# A nanobody against a DUF3888 protein from Clostridium tetani

A tryptophan is the most distinctive residue of this site on the DUF3888 domain-containing protein of Clostridium tetani. It lies in a loop rich in aromatic side chains, beside a stretch of β-strands. The binder was a nanobody of 124 residues. All the structures and binding effects described here came from computation, and none was measured.

Target sequence: MKFMLTTPYNAPKHSQEELYQDILYSMLIPYIQKSVDDYYTKFLSIKPIVDPMSIDILSVERPNWYRTFYFVIKMKVMPYVGSHNTVGIDHITITVDGIGEVKVNDFEHIEDCPC

Starting nanobody: QVQLVESGGGLVQAGGSLRLSCAASERLSSFSVSGWFRQAPGKEREFVAAISNAGNFADYADSVKGRFTISRDNNKNTISLQMNSLKPEDTAVYYCAARTVYVTGGGYKPKDHWGQGTQVTVSS

Modelled complex:
């Protein structure tokens, strides 16, 4: 019997889960920011910033048979410019393997946002 | 067209050892996981062992822990299963298997690849 976590979730404030998510975001930021940069430099003269506190995990899955440490993570990000003026909503899909190598497998621009 | 070819099966007495080998037609690093399954007559195919794409983590079915060791050789492009302290209950056709995971914006799509199997028979 396999259980998959496929729904977005926000960890309770001050929970240990929130701490673990924050550590995860800190480790993923270089890959997330690079993917955002690669997309937005085609259209903007400045590079939007991803605030790790604004990241939503949309799904986390183990695609392999047992605990062989391979993960697929899908996230929603909202890059901003200036004083947190969101410029878009994007989905990023990454894989993480058992030696901590992160690959960005997909970047999907969902919506322009002159917010 | 991924091809997996097993070798090393045979007849062995209880308490003996065998080493199975699986040659892959693609680089092992293209698989997210590879491993071994087995199927005894009249039973469903069951998991035996798996090794991660980096080769740094392996997992085993409880029934074989401590007796079986999975390994990989990236230069020879092979996955091996060392089977020690064999029991009659280990008698089965052993299948090499590998999974490729295609990741998209909508999720992921696994593709499993199977060898033809090699018979292992453990006599009392």
């Amino acid at each position: 019997m396999k259980f998959m976590l496929t729904t977005p979730y926000n960890a309770p404030k001050h929970s240990q889960e929130e701490l673990y998510q924050d550590i995860l975001y800190s480790m993923l930021i270089p890959y997330i920011q690079k993917s955002v940069d690669d997309y937005y430099t085609k259209f903007l003269s400045i590079k939007p910033i991803v605030d790790p506190m604004s990241i939503d995990i949309l799904s986390v899955e183990r695609p392999n048979w047992y605990r062989t440490f391979y993960f697929v993570i899908k996230m929603k990000v909202m890059p901003y410019v200036g004083s947190h003026n969101t410029v878009g909503i994007d989905h990023i899909t990454i894989t993480v393997d058992g030696i901590g190598e992160v690959k960005v497998n997909d970047f999907e621009h969902i919506e322009d946002c002159p917010c | 067209q991924v091809q997996l070819v097993e070798s090393g099966g045979g007849l062995v007495q209880a308490g003996g050892s065998l080493r199975l080998s699986c040659a892959a037609s693609e680089r092992l690093s293209s698989f997210s996981v590879s491993g071994w399954f087995r199927q005894a007559p009249g039973k469903e195919r069951e998991f035996v062992a798996a090794i991660s794409n980096a080769g740094n983590f392996a997992d085993y079915a409880d029934s074989v822990k401590g007796r079986f060791t999975i390994s990989r050789d990236n230069n020879k492009n092979t996955i091996s299963l060392q089977m020690n302290s064999l029991k009659p209950e280990d008698t089965a056709v052993y299948y090499c298997a590998a999974r490729t995971v295609y990741v998209t914006g909508g999720g992921y799509k696994p593709k499993d690849h199977w060898g033809q199997g090699t018979q292992v028979t453990v006599s009392s």

Residues are numbered sequentially along each chain, without an antibody numbering scheme. Each candidate was built on, and compared with, the best design up to that point, called the reference. The first reference was the starting nanobody, which could not be placed on the target with confidence.

## The three CDR loops

The first candidate, Ser52Gly/Asn53Leu/Val101Thr, was computed to be negative for binding against the starting nanobody. It trimmed one CDR2 side chain, made its neighbour hydrophobic and put a hydroxyl into CDR3. Neither design had a trustworthy pose, so there were no contacts to explain the difference.

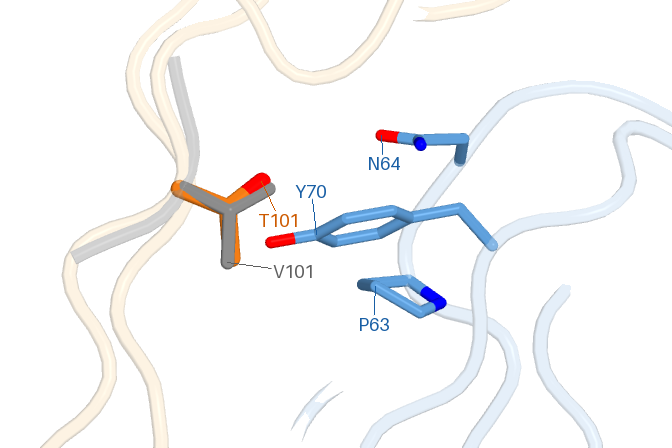
Val101Thr is shown near the target's Pro63, Asn64 and Tyr70, with the old side chain gray, the new one orange and target residues blue. Only one of the repeated predictions is pictured each time, with dashes for its possible hydrogen bonds; the text counts only contacts that most of the models share.

Predicted affinity after Val101Ile/Tyr108Phe/Asp112Phe stood below that of the reference. All three substitutions made CDR3 greasier, but the nanobody still found no definite position. Added hydrophobicity generally helps only when it has a matching surface to bury against.

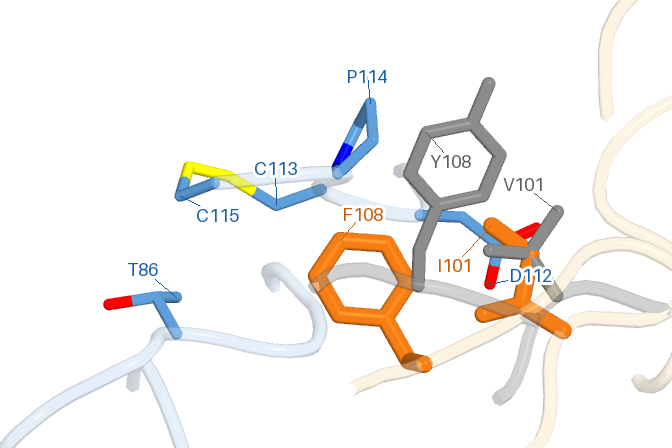
Tyr108Phe and Val101Ile are shown with the target's Thr86 and Asp112 to Cys115, the old binder laid onto the new pose.

Introducing Ser34Thr/Ser52Leu/Gly105Lys lowered the modelled affinity. This candidate enlarged one side chain in each CDR and added a positive charge. Its placement was also uncertain, and the loss could not be assigned to any one substitution.

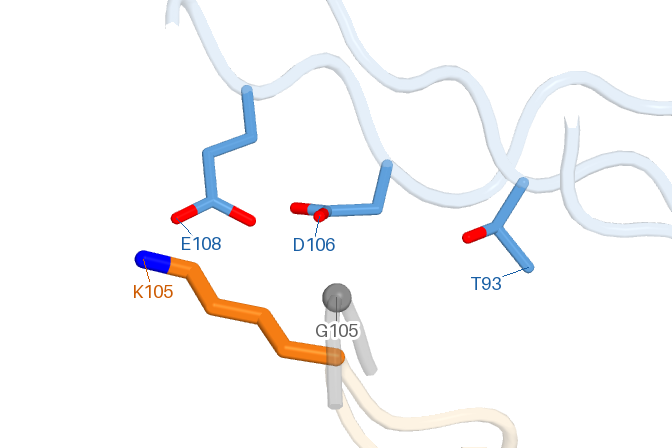
Gly105Lys is shown near the target's Thr93, Asp106 and Glu108.

With Val103Leu alone, the target was expected to be bound less well than by the reference. Leucine kept this CDR3 position hydrophobic while lengthening it and moving the branch outward. Without a reliable pose the cause stayed unknown, and the starting nanobody remained the reference.

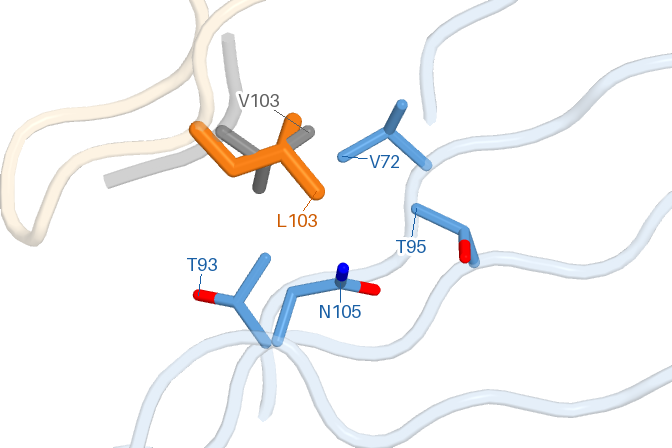
Val103Leu is shown beside the target's Val72, Thr93, Thr95 and Asn105.

The Val33Ala/Ser34Trp/Ser52Gly candidate came out as a better predicted binder and became the reference. For the first time there was a credible pose. In CDR1, Ala33 packed against the target's Asn64 and Trp65, and Trp34 grazed Trp65, while Gly52 in CDR2 lightly touched the target's Thr68.

Smaller side chains at 33 and 52 may have made room for the target's aromatic loop. The three substitutions arrived together, however, and Ser52Gly had already appeared in an unsuccessful combination, so none could be credited individually.

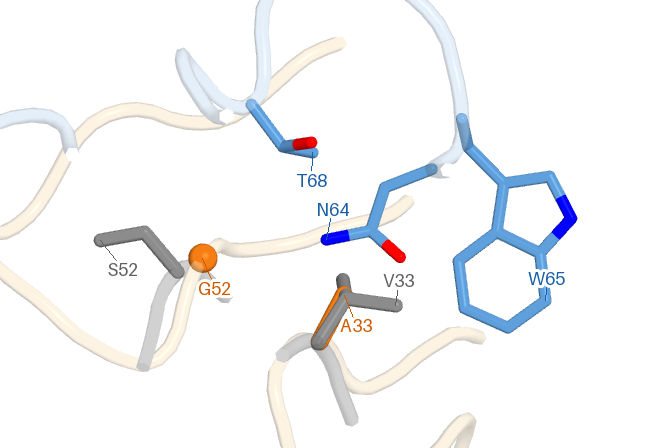
Val33Ala and Ser52Gly are shown with the target's Asn64, Trp65 and Thr68.

## CDR3 against the strands and Pro63

The model suggested that Val103Thr left affinity far lower than before. In the reference, the binder's Val103 packed on the target's Val72, Thr95 and Asn105, all on strands, and with threonine the pose was no longer dependable. The two residues have nearly the same shape, differing by a hydroxyl in place of a methyl. The likely cost was therefore polarity, since a buried hydroxyl gives up water and needs a partner in return.

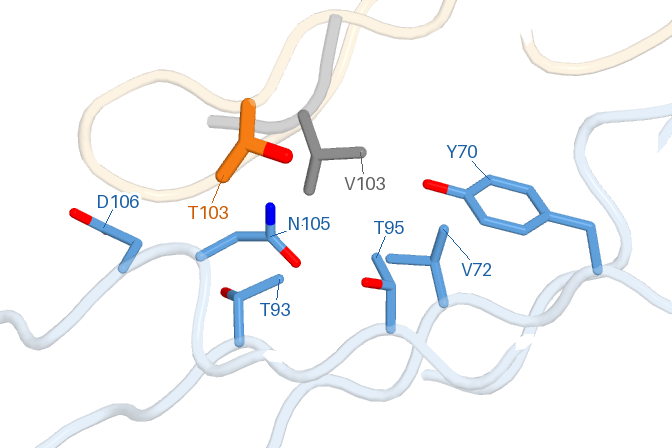
Val103Thr is shown among the target's Tyr70, Val72, Thr95 and Asn105.

Val101Trp/Tyr108Lys was computed to be strongly negative for binding. The binder's Val101 had rested on the target's Pro63, and its Tyr108 on Glu61 and Pro63, but the candidate had no well-defined pose. An indole may have been too large at 101, or a flexible, charged lysine may have been a poor cover for the proline ring. The nearby glutamate evidently did not make the pair worthwhile.

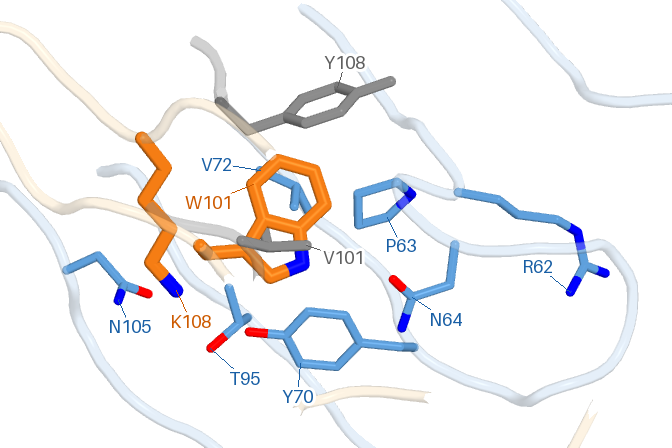
Tyr108Lys and Val101Trp are shown near the target's Pro63, Asn64, Tyr70 and Val72, the variant laid onto the earlier design's pose.

## The loops bearing Asn64, Phe69 and Gly98

Modelled affinity after Ser32Arg/Phe57Tyr stood far below that of the reference, and confidence in the pose was lost. Ser32 in CDR1 had hydrogen-bonded to the target's Asn64, through backbone as well as side chain, and packed on Tyr70. Phe57 in CDR2 had lain against the target's Phe69 and Gly98. Replacing a small, closely engaged serine with a long cation was the more drastic change, though this pair alone could not establish the cause.

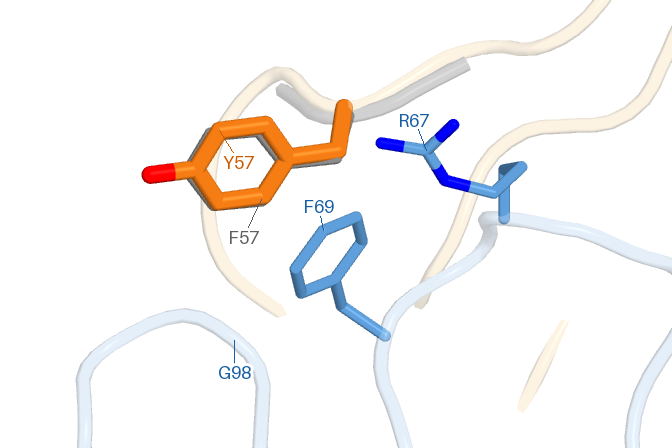
Phe57Tyr is shown with the target's Arg67, Phe69 and Gly98.

Introducing Phe57Tyr/Tyr108Pro raised the predicted affinity, and both substitutions were carried forward. Tyr57 kept the packing on the target's Phe69 and Gly98. Pro108 kept the contacts with Glu61 and Pro63 and also reached Val72. A compact proline may have fitted this surface more closely while stiffening CDR3, although its contribution was not isolated. Because tyrosine was accepted here, arginine at 32 became the likelier source of the preceding loss.

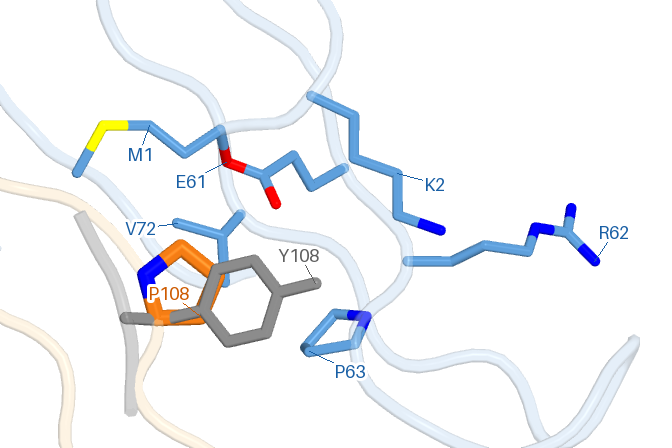
Tyr108Pro is shown with the target's Glu61, Arg62, Pro63 and Val72.

Following Asn56Gly, the target was predicted to be bound better, making this candidate the reference. Neither residue at this CDR2 position touched the target consistently. Next door, however, Tyr57 gained a hydrogen bond to the backbone of the target's Gly98, while the binder's Arg99 lost its packing on Asn64. Glycine allows backbone angles that other residues find costly, so it plausibly let CDR2 present Tyr57 more favorably.

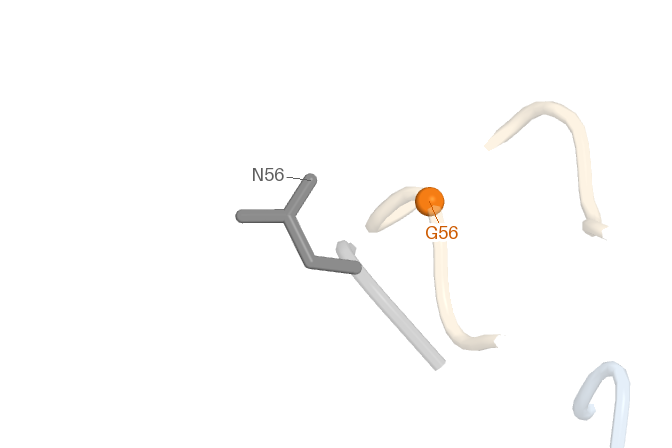
Asn56Gly is shown with no target residue close enough to be drawn.

The Ala54Ser/Gly55Asp/Gly105Ser candidate was a far weaker binder in the prediction. Ala54 had packed on the target's Asp97, whereas Ser54 only brushed Ile99, and Asp55 lost the slight contact Gly55 had made with Ile99. The hydrogen bond from Tyr57 to Gly98 disappeared, although the binder's Arg99 returned to Asn64.

In CDR3, Ser105 preserved the backbone hydrogen bond to the target's Lys74. The damage thus appeared to lie in CDR2, where a new carboxylate near the target's Asp97, or the loss of a glycine, could have displaced the turn.

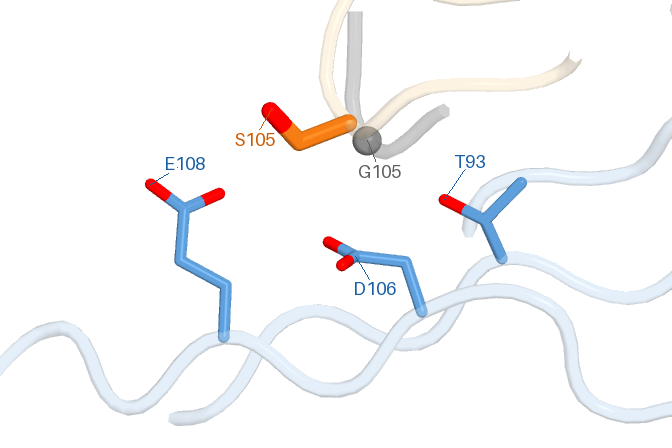
Gly105Ser is shown near the target's Thr93, Asp106 and Glu108.

## CDR3 around Pro63 and Tyr70

The model suggested that Tyr102Thr/Pro110Thr left affinity higher than before, and the pair joined the reference. Position 102 made no lasting contact with either side chain. At 110, proline had only skimmed the target's Pro63, whereas threonine packed against it. That closer fit was a reasonable explanation, but an effect of either substitution on the shape of CDR3 remained possible.

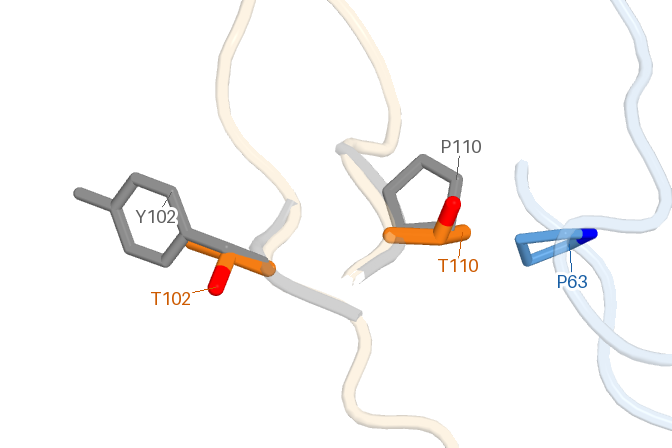
Pro110Thr and Tyr102Thr are shown with the target's Pro63.

Val101Thr was computed to be flat for binding and was not kept. Threonine retained valine's packing on the target's Pro63 and Tyr70 and added a hydrogen bond to Asn64, while the binder's Asp59 picked up a contact with Arg67. The new bond may simply have repaid the cost of desolvating the hydroxyl. The same exchange at 103 had carried a large predicted penalty, which suggested that the two valines occupied quite different environments.

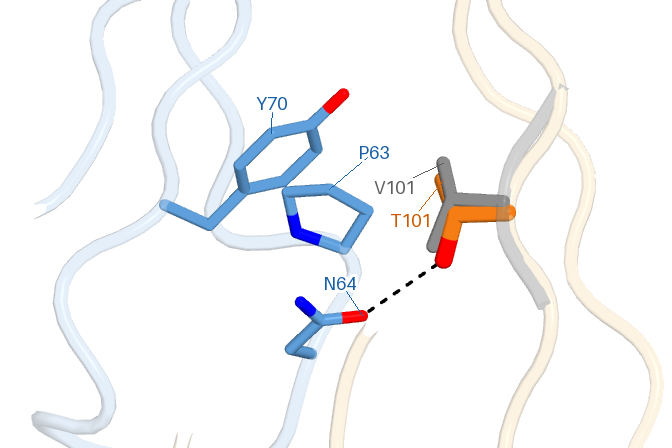
Val101Thr is shown with the target's Pro63, Asn64 and Tyr70.

Expected affinity after Tyr57Gln/Val103Asn/Gly105Arg stood below that of the reference. Gln57 kept the packing on the target's Phe69 and Gly98 and the hydrogen bond to Gly98. Arg105 kept the backbone bond to Lys74 and added packing and salt bridges with Asp106 and Glu108. Asn103, however, abandoned Val72, Thr95 and Asn105 for a hydrogen bond to Tyr70.

Exposed salt bridges are often worth little, and here they did not rescue the combination. Lost packing at 103 was the leading suspect, in keeping with the threonine result, though removing the aromatic ring at 57 may also have mattered.

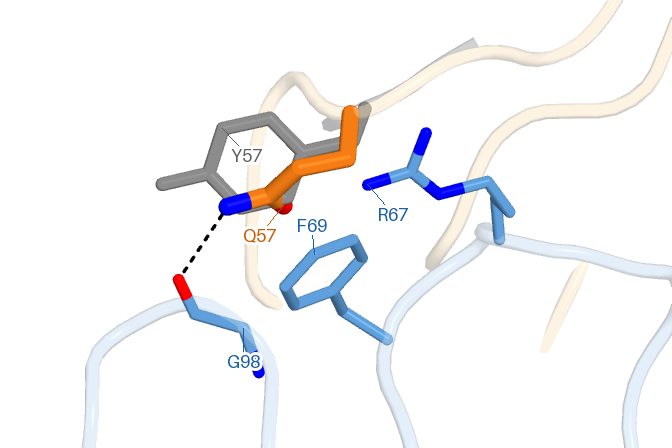
Tyr57Gln is shown with the target's Arg67, Phe69 and Gly98.

## CDR1 and the loop around Trp65

Introducing Phe31Asn lowered the computed affinity. Phe31 had no persistent contact with the target, whereas Asn31 made a backbone hydrogen bond to Asn64 and both bonded to and packed on Tyr70. The binder's Ala33, Arg99 and Val103 also gained packing, on Thr68, Asn64 and Tyr70 respectively.

In exchange, Ser32 lost its hydrogen bonds to Asn64, and Tyr57 lost its bond to Gly98. The new contacts seemed to have displaced more valuable ones, perhaps because the phenylalanine had been supporting the conformation of CDR1.

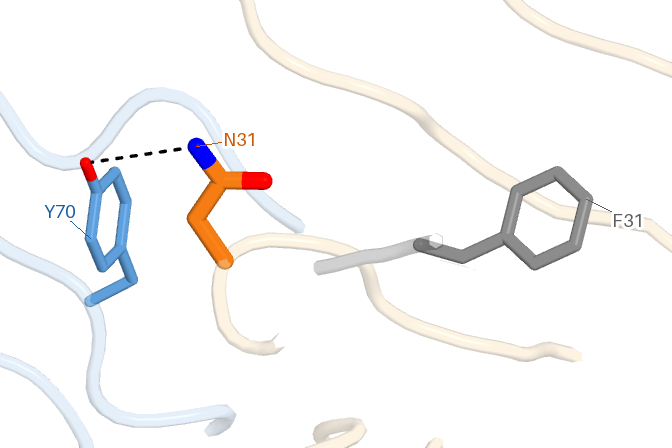
Phe31Asn is shown with the target's Tyr70, the old binder laid onto the new pose.

With Phe31Asn/Asn53Leu, the target was again predicted to be bound worse than by the reference. Asn31 made the same contacts, and Ser32 again let go of the target's Asn64. The binder's Arg99 gained packing and a backbone hydrogen bond with Asn64, and Ala33 reached Thr68, but Ala54 lost its packing on Ile99. Position 53 stayed clear of the target with either side chain, and leucine did not make up the deficit.

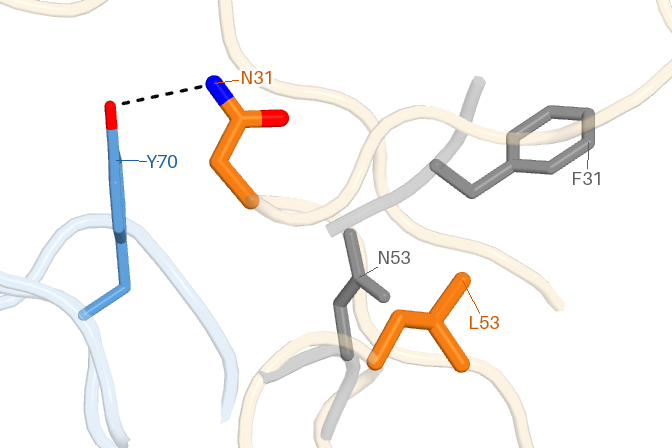
Phe31Asn and Asn53Leu are shown with the target's Tyr70, the old binder laid onto the new pose.

The Trp34Met/Gly106Ser candidate bound about as well as the reference in the model and was set aside. Methionine, like tryptophan, only grazed the target's Trp65, and position 106 in CDR3 had no stable contact before or after. Both positions appeared tolerant, unless their effects had cancelled.

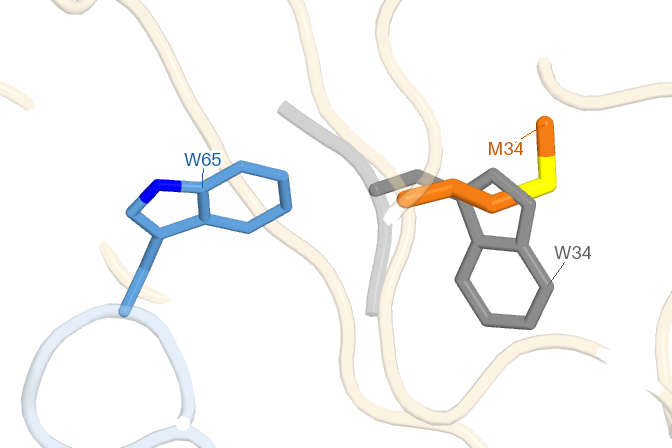
Trp34Met is shown beside the target's Trp65.

The model suggested that Trp34Met alone left affinity about where it was, so the reference stayed. The glancing contact with the target's Trp65 persisted. This argued against a need for an aromatic ring at 34, and implied that Gly106Ser had also been roughly neutral.

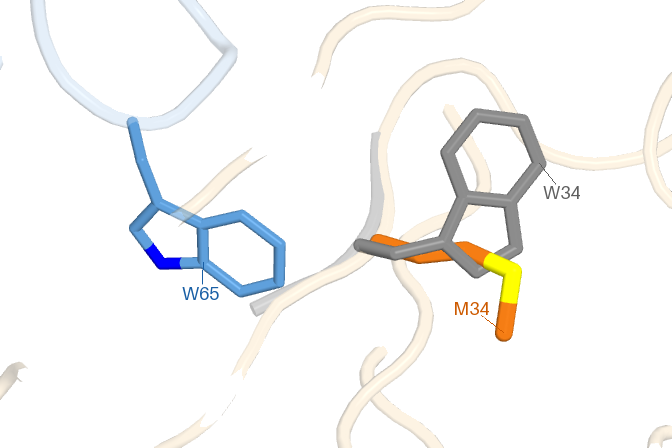
The single substitution Trp34Met is shown with the target's Trp65.

## The whole interface

The best design overall carried Val33Ala/Ser34Trp/Ser52Gly/Asn56Gly/Phe57Tyr/Tyr102Thr/Tyr108Pro/Pro110Thr. It was predicted to bind far better than the starting nanobody, and its interface was modelled with confidence.

Final nanobody: QVQLVESGGGLVQAGGSLRLSCAASERLSSFSAWGWFRQAPGKEREFVAAIGNAGGYADYADSVKGRFTISRDNNKNTISLQMNSLKPEDTAVYYCAARTVTVTGGGPKTKDHWGQGTQVTVSS

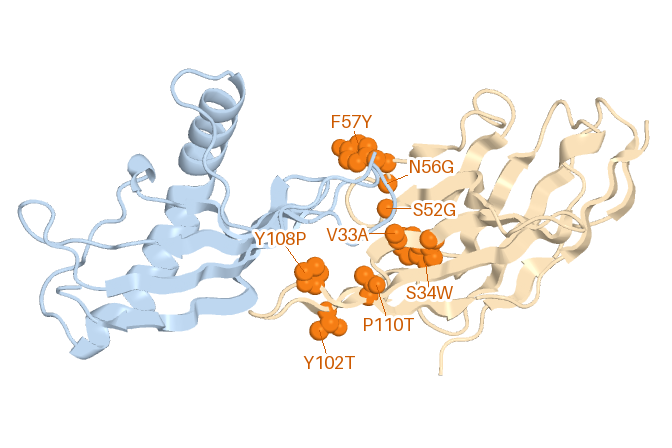
The final complex is shown with the target pale blue, the binder pale orange and the side chains that differ from the start as orange spheres.

The predictions favored a binder that enclosed the target's Trp65, here with Ala33, framework Phe37, Ala50, Ala97 and Arg99, the last also bonding to the backbone of Pro63. Beside this, they favored a small polar Ser32 bonded to Asn64, with Phe31 retained behind it. Position 34 accepted tryptophan or methionine.

In CDR2, the favored arrangement put Ala54 against the target's Asp97 and Ile99, glycines at 52, 55 and 56, Tyr57 on Phe69 and Gly98, and Asp59 against Tyr66. In CDR3, it used compact side chains around the target's Pro63: valine or threonine at 101, proline at 108 and threonine at 110. Valine was preferred at 103, on Val72, Thr95 and Asn105, while the backbone of Gly105 bonded to Lys74.

The clearest things to avoid were a polar residue at 103 and asparagine at 31. On the weaker evidence of combined substitutions, the predictions also disfavored arginine at 32, tryptophan at 101 with lysine at 108, and polar or acidic replacements at 54 and 55. Extra hydrogen bonds and salt bridges brought no predicted gain when they came at the expense of this fit.